# Designing a minibinder against a domain of TFII-I

A tyrosine on a short helix, in a patch otherwise rich in arginine and lysine, marked this site on general transcription factor II-I (TFII-I). Its partner was a helical minibinder of 76 residues. All structures and binding outcomes here came from computation, and none was measured.

Target sequence: GSSGSSGDDNERLSKVEKARQLREQVNDLFSRKFGEAIGMGFPVKVPYRKITINPGCVVVDGMPPGVSFKAPSYLEISSMRRILDSAEFIKFTVIRPFPGLVINNQLVSGPSSG

Starting binder: GEEEEDLPDEALKARYEKLKKIVEKKFKKLKKKKGGKLTSKEKSKFADEIIDKYAPKVPEKYEMDFGDILFEIREQ

Co-folded model of the target and the binder:
Amino acid sequence: GSSGSSGDDNERLSKVEKARQLREQVNDLFSRKFGEAIGMGFPVKVPYRKITINPGCVVVDGMPPGVSFKAPSYLEISSMRRILDSAEFIKFTVIRPFPGLVINNQLVSGPSSG
Amino acid sequence: GEEEEDLPDEALKARYEKLKKIVEKKFKKLKKKKGGKLTSKEKSKFADEIIDKYAPKVPEKYEMDFGDILFEIREQ
């Protein structure tokens, strides 16, 4: 028997859980690639709205044909699967920083030494 | 400057539920206008319009829930 074979909503819950898993995986992928693009050695939270409203500042390459860049919560399952299949080709390029973007090789937080 | 971080959980939930009702009402009206069924293209167009107009207003803690609503619409 498959897990969750009981209950009327089992198939619906499984689809929602799959969608949430894909959203997490795509978000992790984008965070890793974005972190690389801004010079970090670790994944960095992607500012999806700022990238979307500033299309000349950060460019996303390697997206599957017909798939628009947006927050994973709003992507279709088929689009997320295609993104994950093309993960090696996903690349963020910072053309020009926008306000609130950090581009240092390393972010140092602490008191000022001056 | 948005004030969403200062609101109590009940106020954020109320704001989200108001948005949810608006989307559900708009979808119901669209279905009625189209005779009760929509093509996959029409559902995707509706979802994209809702995202463009309302996603910026959704509290961050409800972003995944809002995505679930759009997912459900696309699956119908």
């Amino acid at each position: 028997g498959s897990s969750g074979s009981s209950g009327d909503d089992n198939e619906r819950l499984s689809k929602v859980e799959k969608a949430r898993q894909l959203r997490e995986q795509v978000n992790d992928l984008f965070s890793r690639k974005f972190g690389e693009a801004i010079g970090m050695g670790f994944p960095v939270k992607v500012p999806y709205r700022k990238i979307t409203i500033n299309p000349g500042c950060v460019v996303v390459d390697g997206m599957p044909p017909g798939v628009s860049f947006k927050a994973p919560s709003y992507l279709e399952i088929s689009s997320m699967r295609r993104i994950l299949d093309s993960a090696e080709f996903i690349k963020f390029t910072v053309i020009r920083p926008f306000p609130g973007l950090v581009i240092n090789n390393q972010l140092v937080s602490g008191p000022s030494s001056g | 400057g948005e004030e969403e971080e200062d609101l109590p959980d009940e106020a954020l939930k109320a704001r989200y539920e108001k948005l949810k009702k608006i989307v559900e009402k708009k979808f119901k009206k669209l279905k009625k206008k189209k005779g009760g069924k929509l093509t996959s293209k029409e559902k995707s167009k509706f979802a994209d319009e809702i995202i463009d107009k309302y996603a910026p207003k959704v509290p961050e803690k409800y972003e995944m829930d809002f995505g679930d609503i759009l997912f459900e619409i696309r699956e119908q």

In the starting model, the target's Tyr74 lay against Ile51 and Ala55 from the binder's second helix and Glu63, Phe66 and Leu70 from its third. Acidic binder residues paired with the target's Lys15, Arg20, Arg23, Lys45 and Lys70. A script chose the swaps, and each trial was built on and compared with the incumbent, the best design so far.

## 1. M64Y

Swapping M64Y in the third helix left predicted binding essentially unchanged. The methionine had rested on the target's Arg20, whereas the tyrosine only grazed Arg23, Asn27 and Ser73. Binder Asp65 also lost its salt bridge to Arg20. The starting design stayed.

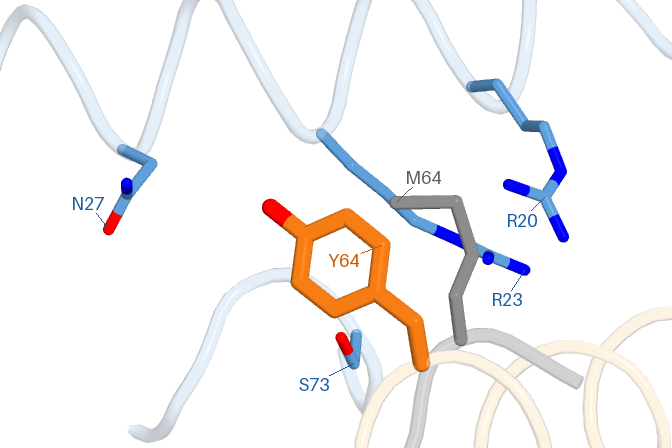
M64Y, with the old side chain in gray, the new one in orange, and target residues Arg20, Arg23, Asn27 and Ser73 in blue. Throughout, dashed lines are the polar contacts of just the one model drawn; the text follows the consensus of the predictions, so the two can differ.

## 2. E72L

E72L, further along that helix, brought a predicted gain. The glutamate had hardly reached the target's Arg12 and Val16, but leucine settled against Val16. A nonpolar side chain was probably a better neighbor for valine than a charged one. This design became the incumbent.

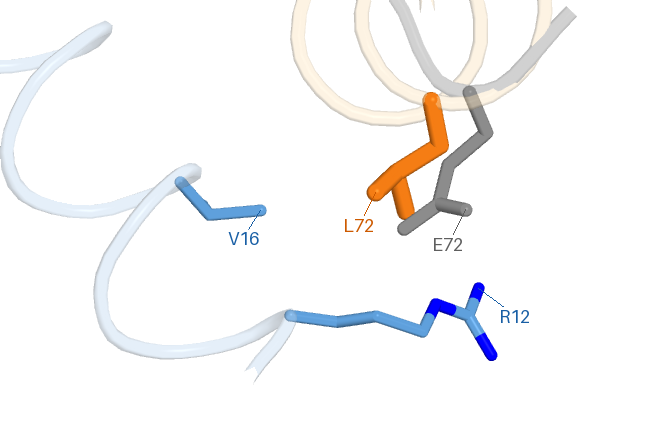
E72L beside the target's Arg12 and Val16.

## 3. P56L

With P56L in the second helix, predicted binding was stronger. Proline had touched only the target's Arg49. Leucine kept that contact, added a backbone hydrogen bond to it, and reached Thr52 and Ile53, plausibly burying more nonpolar surface. The swap was kept.

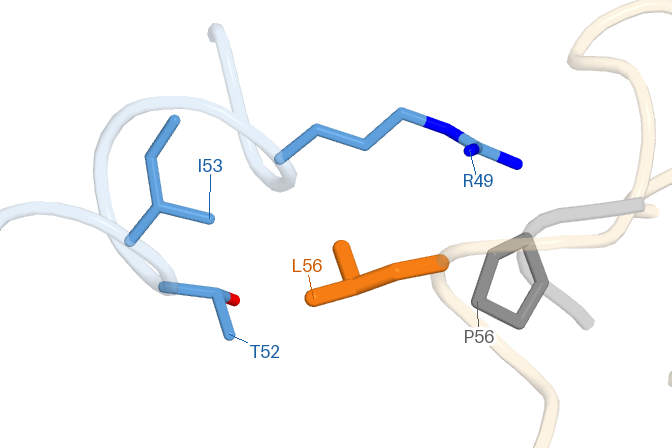
P56L with the target's Arg49, Thr52 and Ile53.

## 4. D68R

D68R caused a large predicted loss. The aspartate, in the third helix, had formed salt bridges with the target's Arg20 and Arg23, and the variant could not be placed reliably on the target. Putting a positive charge beside two arginines likely turned attraction into repulsion.

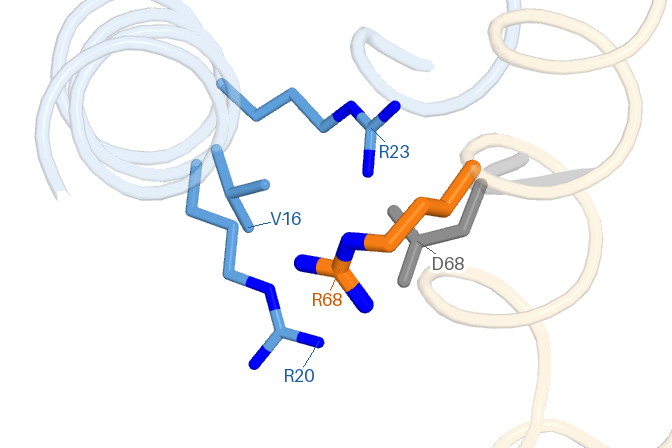
D68R laid onto the earlier design's pose, near target Val16, Arg20 and Arg23.

## 5. R74V

The R74V variant was predicted to bind worse. Binder Arg74, in the third helix, had sat close to the like-charged target Lys70, but it also hydrogen-bonded to the backbone of target Tyr74 and lay against Glu76 in a salt bridge. Valine only brushed Glu76, and seemed too short to replace those contacts.

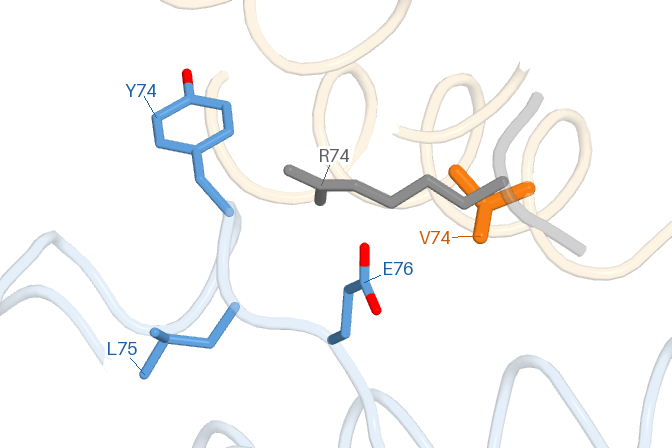
R74V near the target's Tyr74, Leu75 and Glu76.

## 6. M64Y and F66W

Together, M64Y and F66W reduced predicted binding. Met64 had by now shifted onto the target's Arg23, and its replacement hydrogen-bonded to Glu24 and the Arg20 backbone. Tryptophan, like phenylalanine, leaned on target Tyr74. Binder Glu63 gained hydrogen bonds, but Leu56 lost its bond to target Arg49 and Arg74 its salt bridge to target Glu76. The earlier neutral M64Y result cast suspicion on the bulkier tryptophan, though that swap was never tested alone.

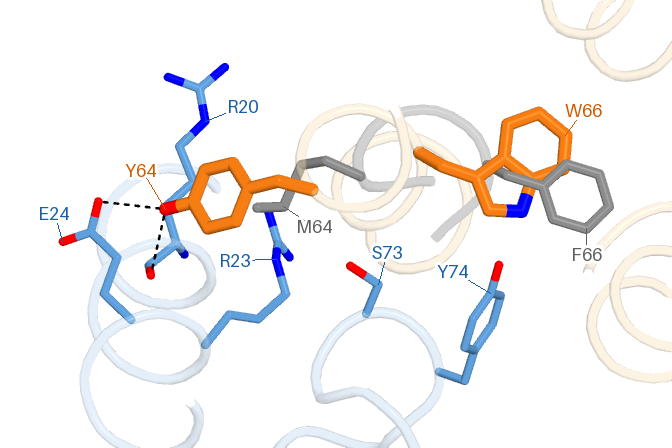
M64Y and F66W with target Arg20, Arg23, Glu24, Ser73 and Tyr74.

## 7. M64D

M64D made no real difference to predicted binding. Aspartate traded the methionine's packing on target Arg23 for a salt bridge and backbone hydrogen bond, and also bonded to Ser73. Two more salt bridges appeared elsewhere, while binder Arg74 lost its bond to the target backbone. The extra polar contacts did not add up to an advantage, and the incumbent held.

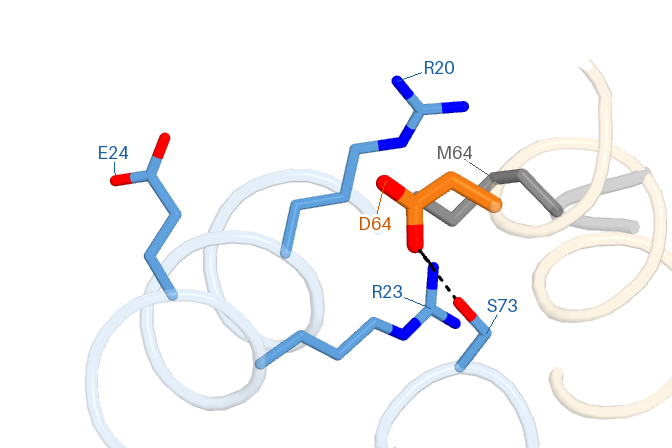
M64D among the target's Arg20, Arg23, Glu24 and Ser73.

## 8. D6G, S44R, D48Q and M64E

The combination of D6G, S44R, D48Q and M64E improved predicted binding. In the second helix, Arg44 replaced serine's hydrogen bond to target Glu76 with packing and a salt bridge, while binder Arg74 gave up its own bridge there and its backbone bond. Gln48 held target Lys70 by a hydrogen bond in place of a salt bridge. Glu64 rested on target Arg20 instead of Arg23, and loop position 6 stayed out of steady contact. No single swap could be credited, and all four were carried forward.

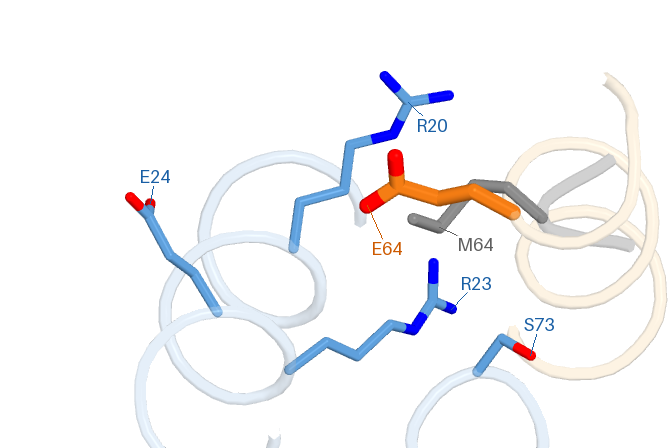
M64E with the target's Arg20, Arg23, Glu24 and Ser73.

## 9. E63D and D68N

Pairing E63D with D68N gave weaker predicted binding. Asp63 kept its place on target Tyr74, adding a hydrogen bond to it and a salt bridge to Arg49. Asn68, however, exchanged two salt bridges and contact with target Val16 for a hydrogen bond to Arg23. Binder Leu56 also stopped packing against Arg49. Losing the charge at 68 was a plausible cause, consistent with D68R.

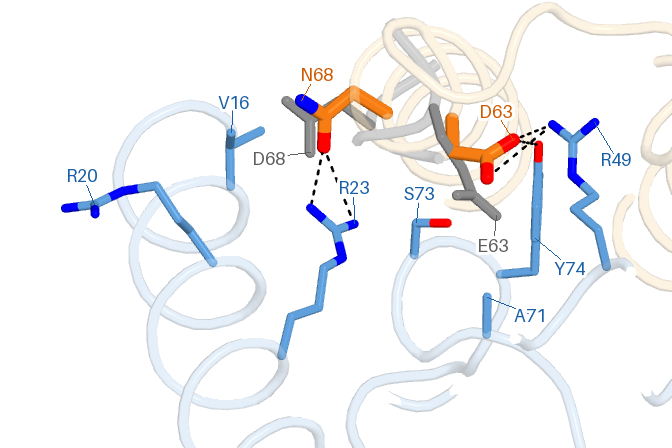
E63D and D68N near target Val16, Arg20, Arg23, Arg49 and Tyr74.

## 10. G1S and F71E

The design with G1S and F71E was superior by the score. Position 1 made no lasting contact in either form. Phe71, in the third helix, had covered the target's Lys15, Val16, Ala19 and Ile77, while glutamate touched only Ile77. The contacts did not explain the predicted gain, though more negative charge may have suited this basic surface. Both swaps entered the incumbent.

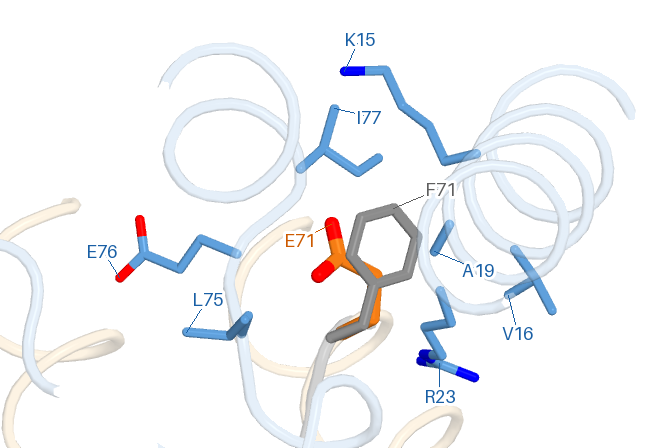
F71E with the target's Lys15, Val16, Ala19 and Ile77.

## 11. L72Y and E75R

A predicted loss followed L72Y and E75R, near the end of the third helix. Leucine had lain against target Arg12 and Val16, but tyrosine found no stable partner. Arg75 still touched target Lys15, with like charges now adjacent where a salt bridge had been. Either change could have been responsible.

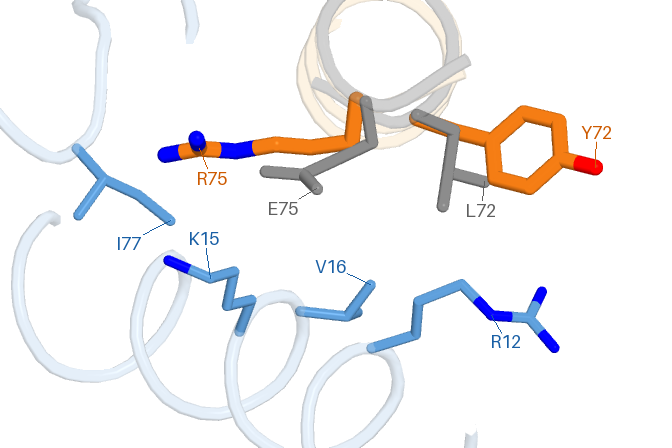
L72Y and E75R beside target Arg12, Lys15, Val16 and Ile77.

## 12. E4S, I51V, E60D and E63A

With E4S, I51V, E60D and E63A, the binder was inferior by the score. Ser4 lost a faint contact with target Arg49, while Asp60 turned packing on that arginine into a salt bridge. Val51 still met target Tyr74, but Ala63 scarcely did, and binder Leu70 came away from it. Thinner cover around the tyrosine may have outweighed the new charge pair.

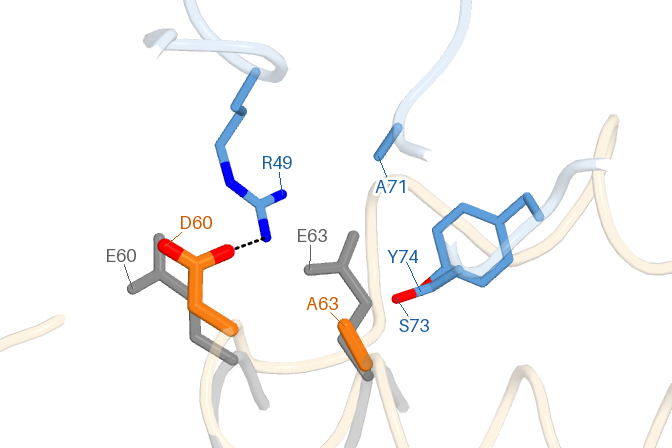
E60D and E63A near the target's Arg49, Ala71, Ser73 and Tyr74.

## 13. V58E

Predicted binding was much weaker after V58E. The valine, in the loop between the second and third helices, had made a backbone hydrogen bond to target Arg49, and the variant had no trustworthy bound position. A glutamate near an arginine might look attractive, and the contacts offered no clear explanation. Perhaps valine helped shape the loop.

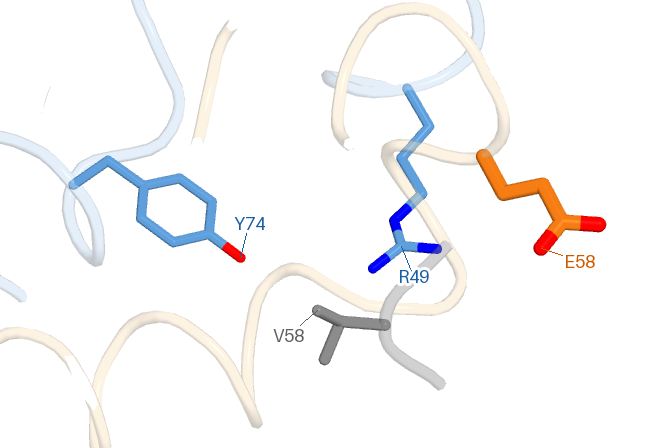
V58E laid onto the earlier design's pose, with target Arg49 and Tyr74.

## 14. F66N

The F66N variant was predicted to bind far worse. Asparagine still touched target Tyr74, but binder Glu60 lost contact with target Arg49, and binder Leu72 with Arg12. A small polar amide was probably a poor substitute for a nonpolar ring, which may also have supported the binder's own fold.

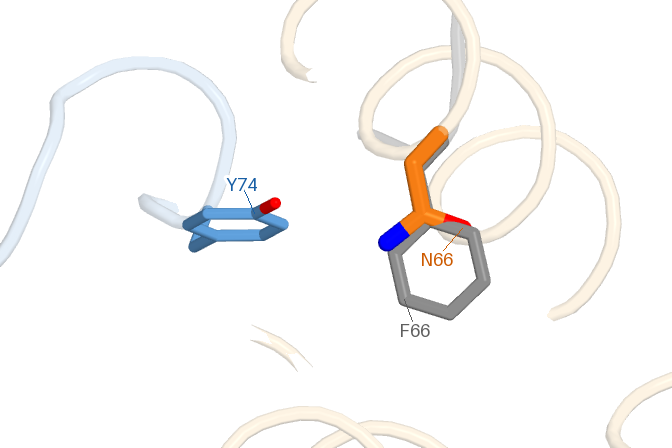
F66N against the target's Tyr74.

## 15. L56D, V58Q, E63T and E64A

Combining L56D, V58Q, E63T and E64A sharply reduced predicted binding, and the modelled complex became uncertain. The original residues had contacted the target's Arg49, Thr52, Ile53, Tyr74, Arg20 and Arg23. Aspartate at 56 seemed ill suited to Ile53, and position 58 had again turned polar, but the blame could not be divided.

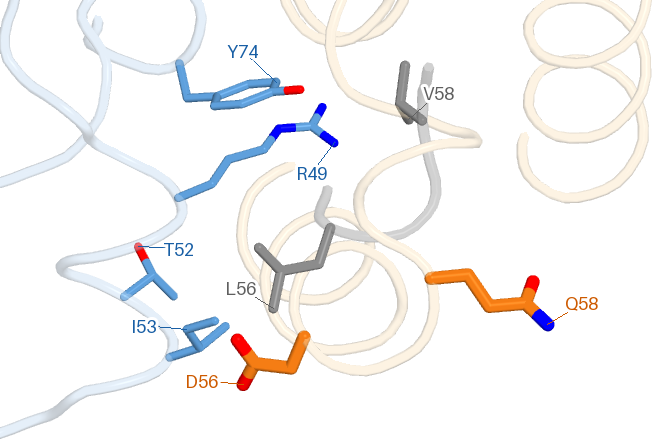
L56D and V58Q laid onto the earlier design's pose, near target Arg49, Thr52, Ile53 and Tyr74.

## 16. E64Y, G67Q, D68Y and R74Y

E64Y, G67Q, D68Y and R74Y together produced a large predicted loss. No dependable arrangement of the two chains emerged. The swaps removed two acids paired with the target's Arg20 and Arg23, enlarged a glycine lying close to the target, and replaced the arginine resting on target Glu76. Lost charge and crowding were both possible causes.

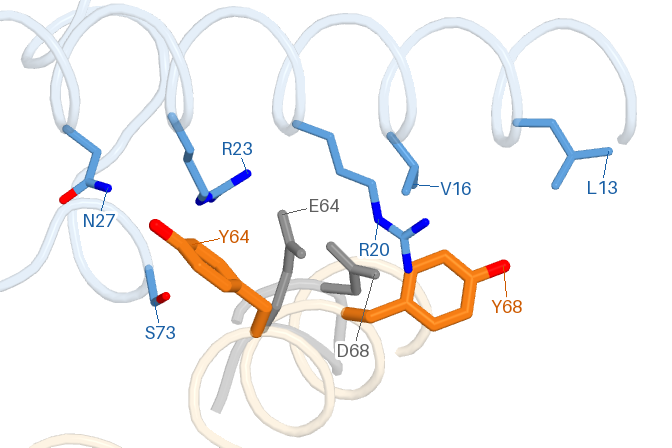
E64Y and D68Y laid out near the target's Val16, Arg20, Arg23 and Ser73.

## 17. D65E

After D65E in the third helix, predicted binding was about the same. The longer acid only skimmed target Arg20, where aspartate had formed a salt bridge, while binder Glu60 gained a bridge to target Arg49. The two changes may have offset each other, and the incumbent stayed.

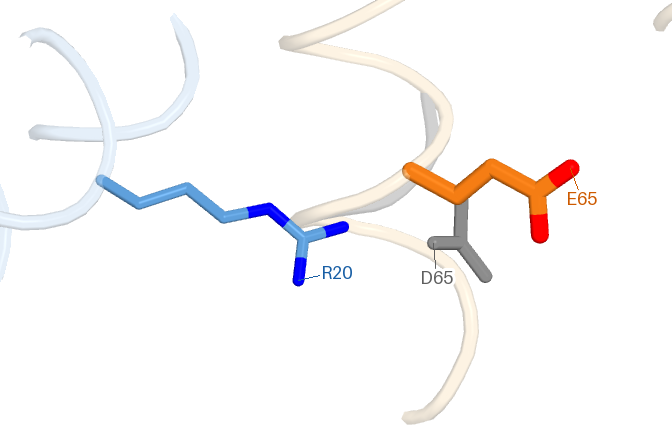
D65E beside the target's Arg20.

## What the predictions favor

The best design was the one from trial 10, carrying G1S, D6G, S44R, D48Q, P56L, M64E, F71E and E72L. It was predicted to bind far better than the start, with a confidently modelled interface.

Final binder: SEEEEGLPDEALKARYEKLKKIVEKKFKKLKKKKGGKLTSKEKRKFAQEIIDKYALKVPEKYEEDFGDILELIREQ

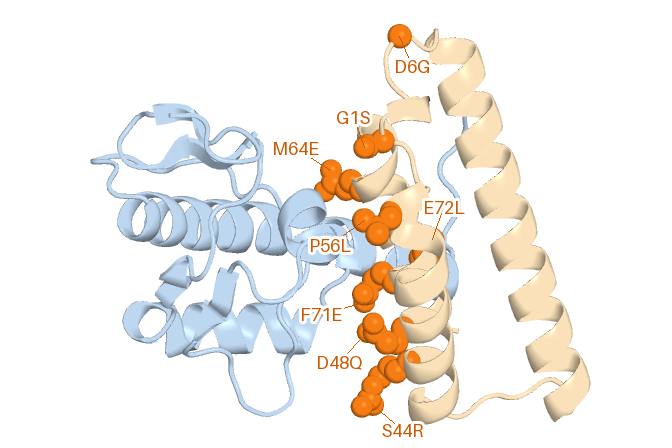
The final complex, with the target in pale blue, the binder in pale orange, and side chains that differ from the start as orange spheres.

The predictions favored a largely nonpolar cradle for target Tyr74, built from binder Ile51, Ala55, Glu63, Phe66 and Leu70. They also favored leucine at binder position 56, against target Thr52 and Ile53, and at 72, against Val16, with valine retained in the loop at 58.

The target's basic residues were best met by acids, above all binder Asp68 at Arg20 and Arg23, supported by Asp65 there and Glu75 at Lys15. Position 64 was more forgiving. Target Glu76 suited the opposite charge, with binder Arg44 and Arg74 beside it.

The models argued against positive charge facing the basic patch, polar replacements at 58 or 66, and shortening Arg74 to valine. Larger aromatics at 66 or 72 also looked unpromising, though they appeared only alongside other swaps.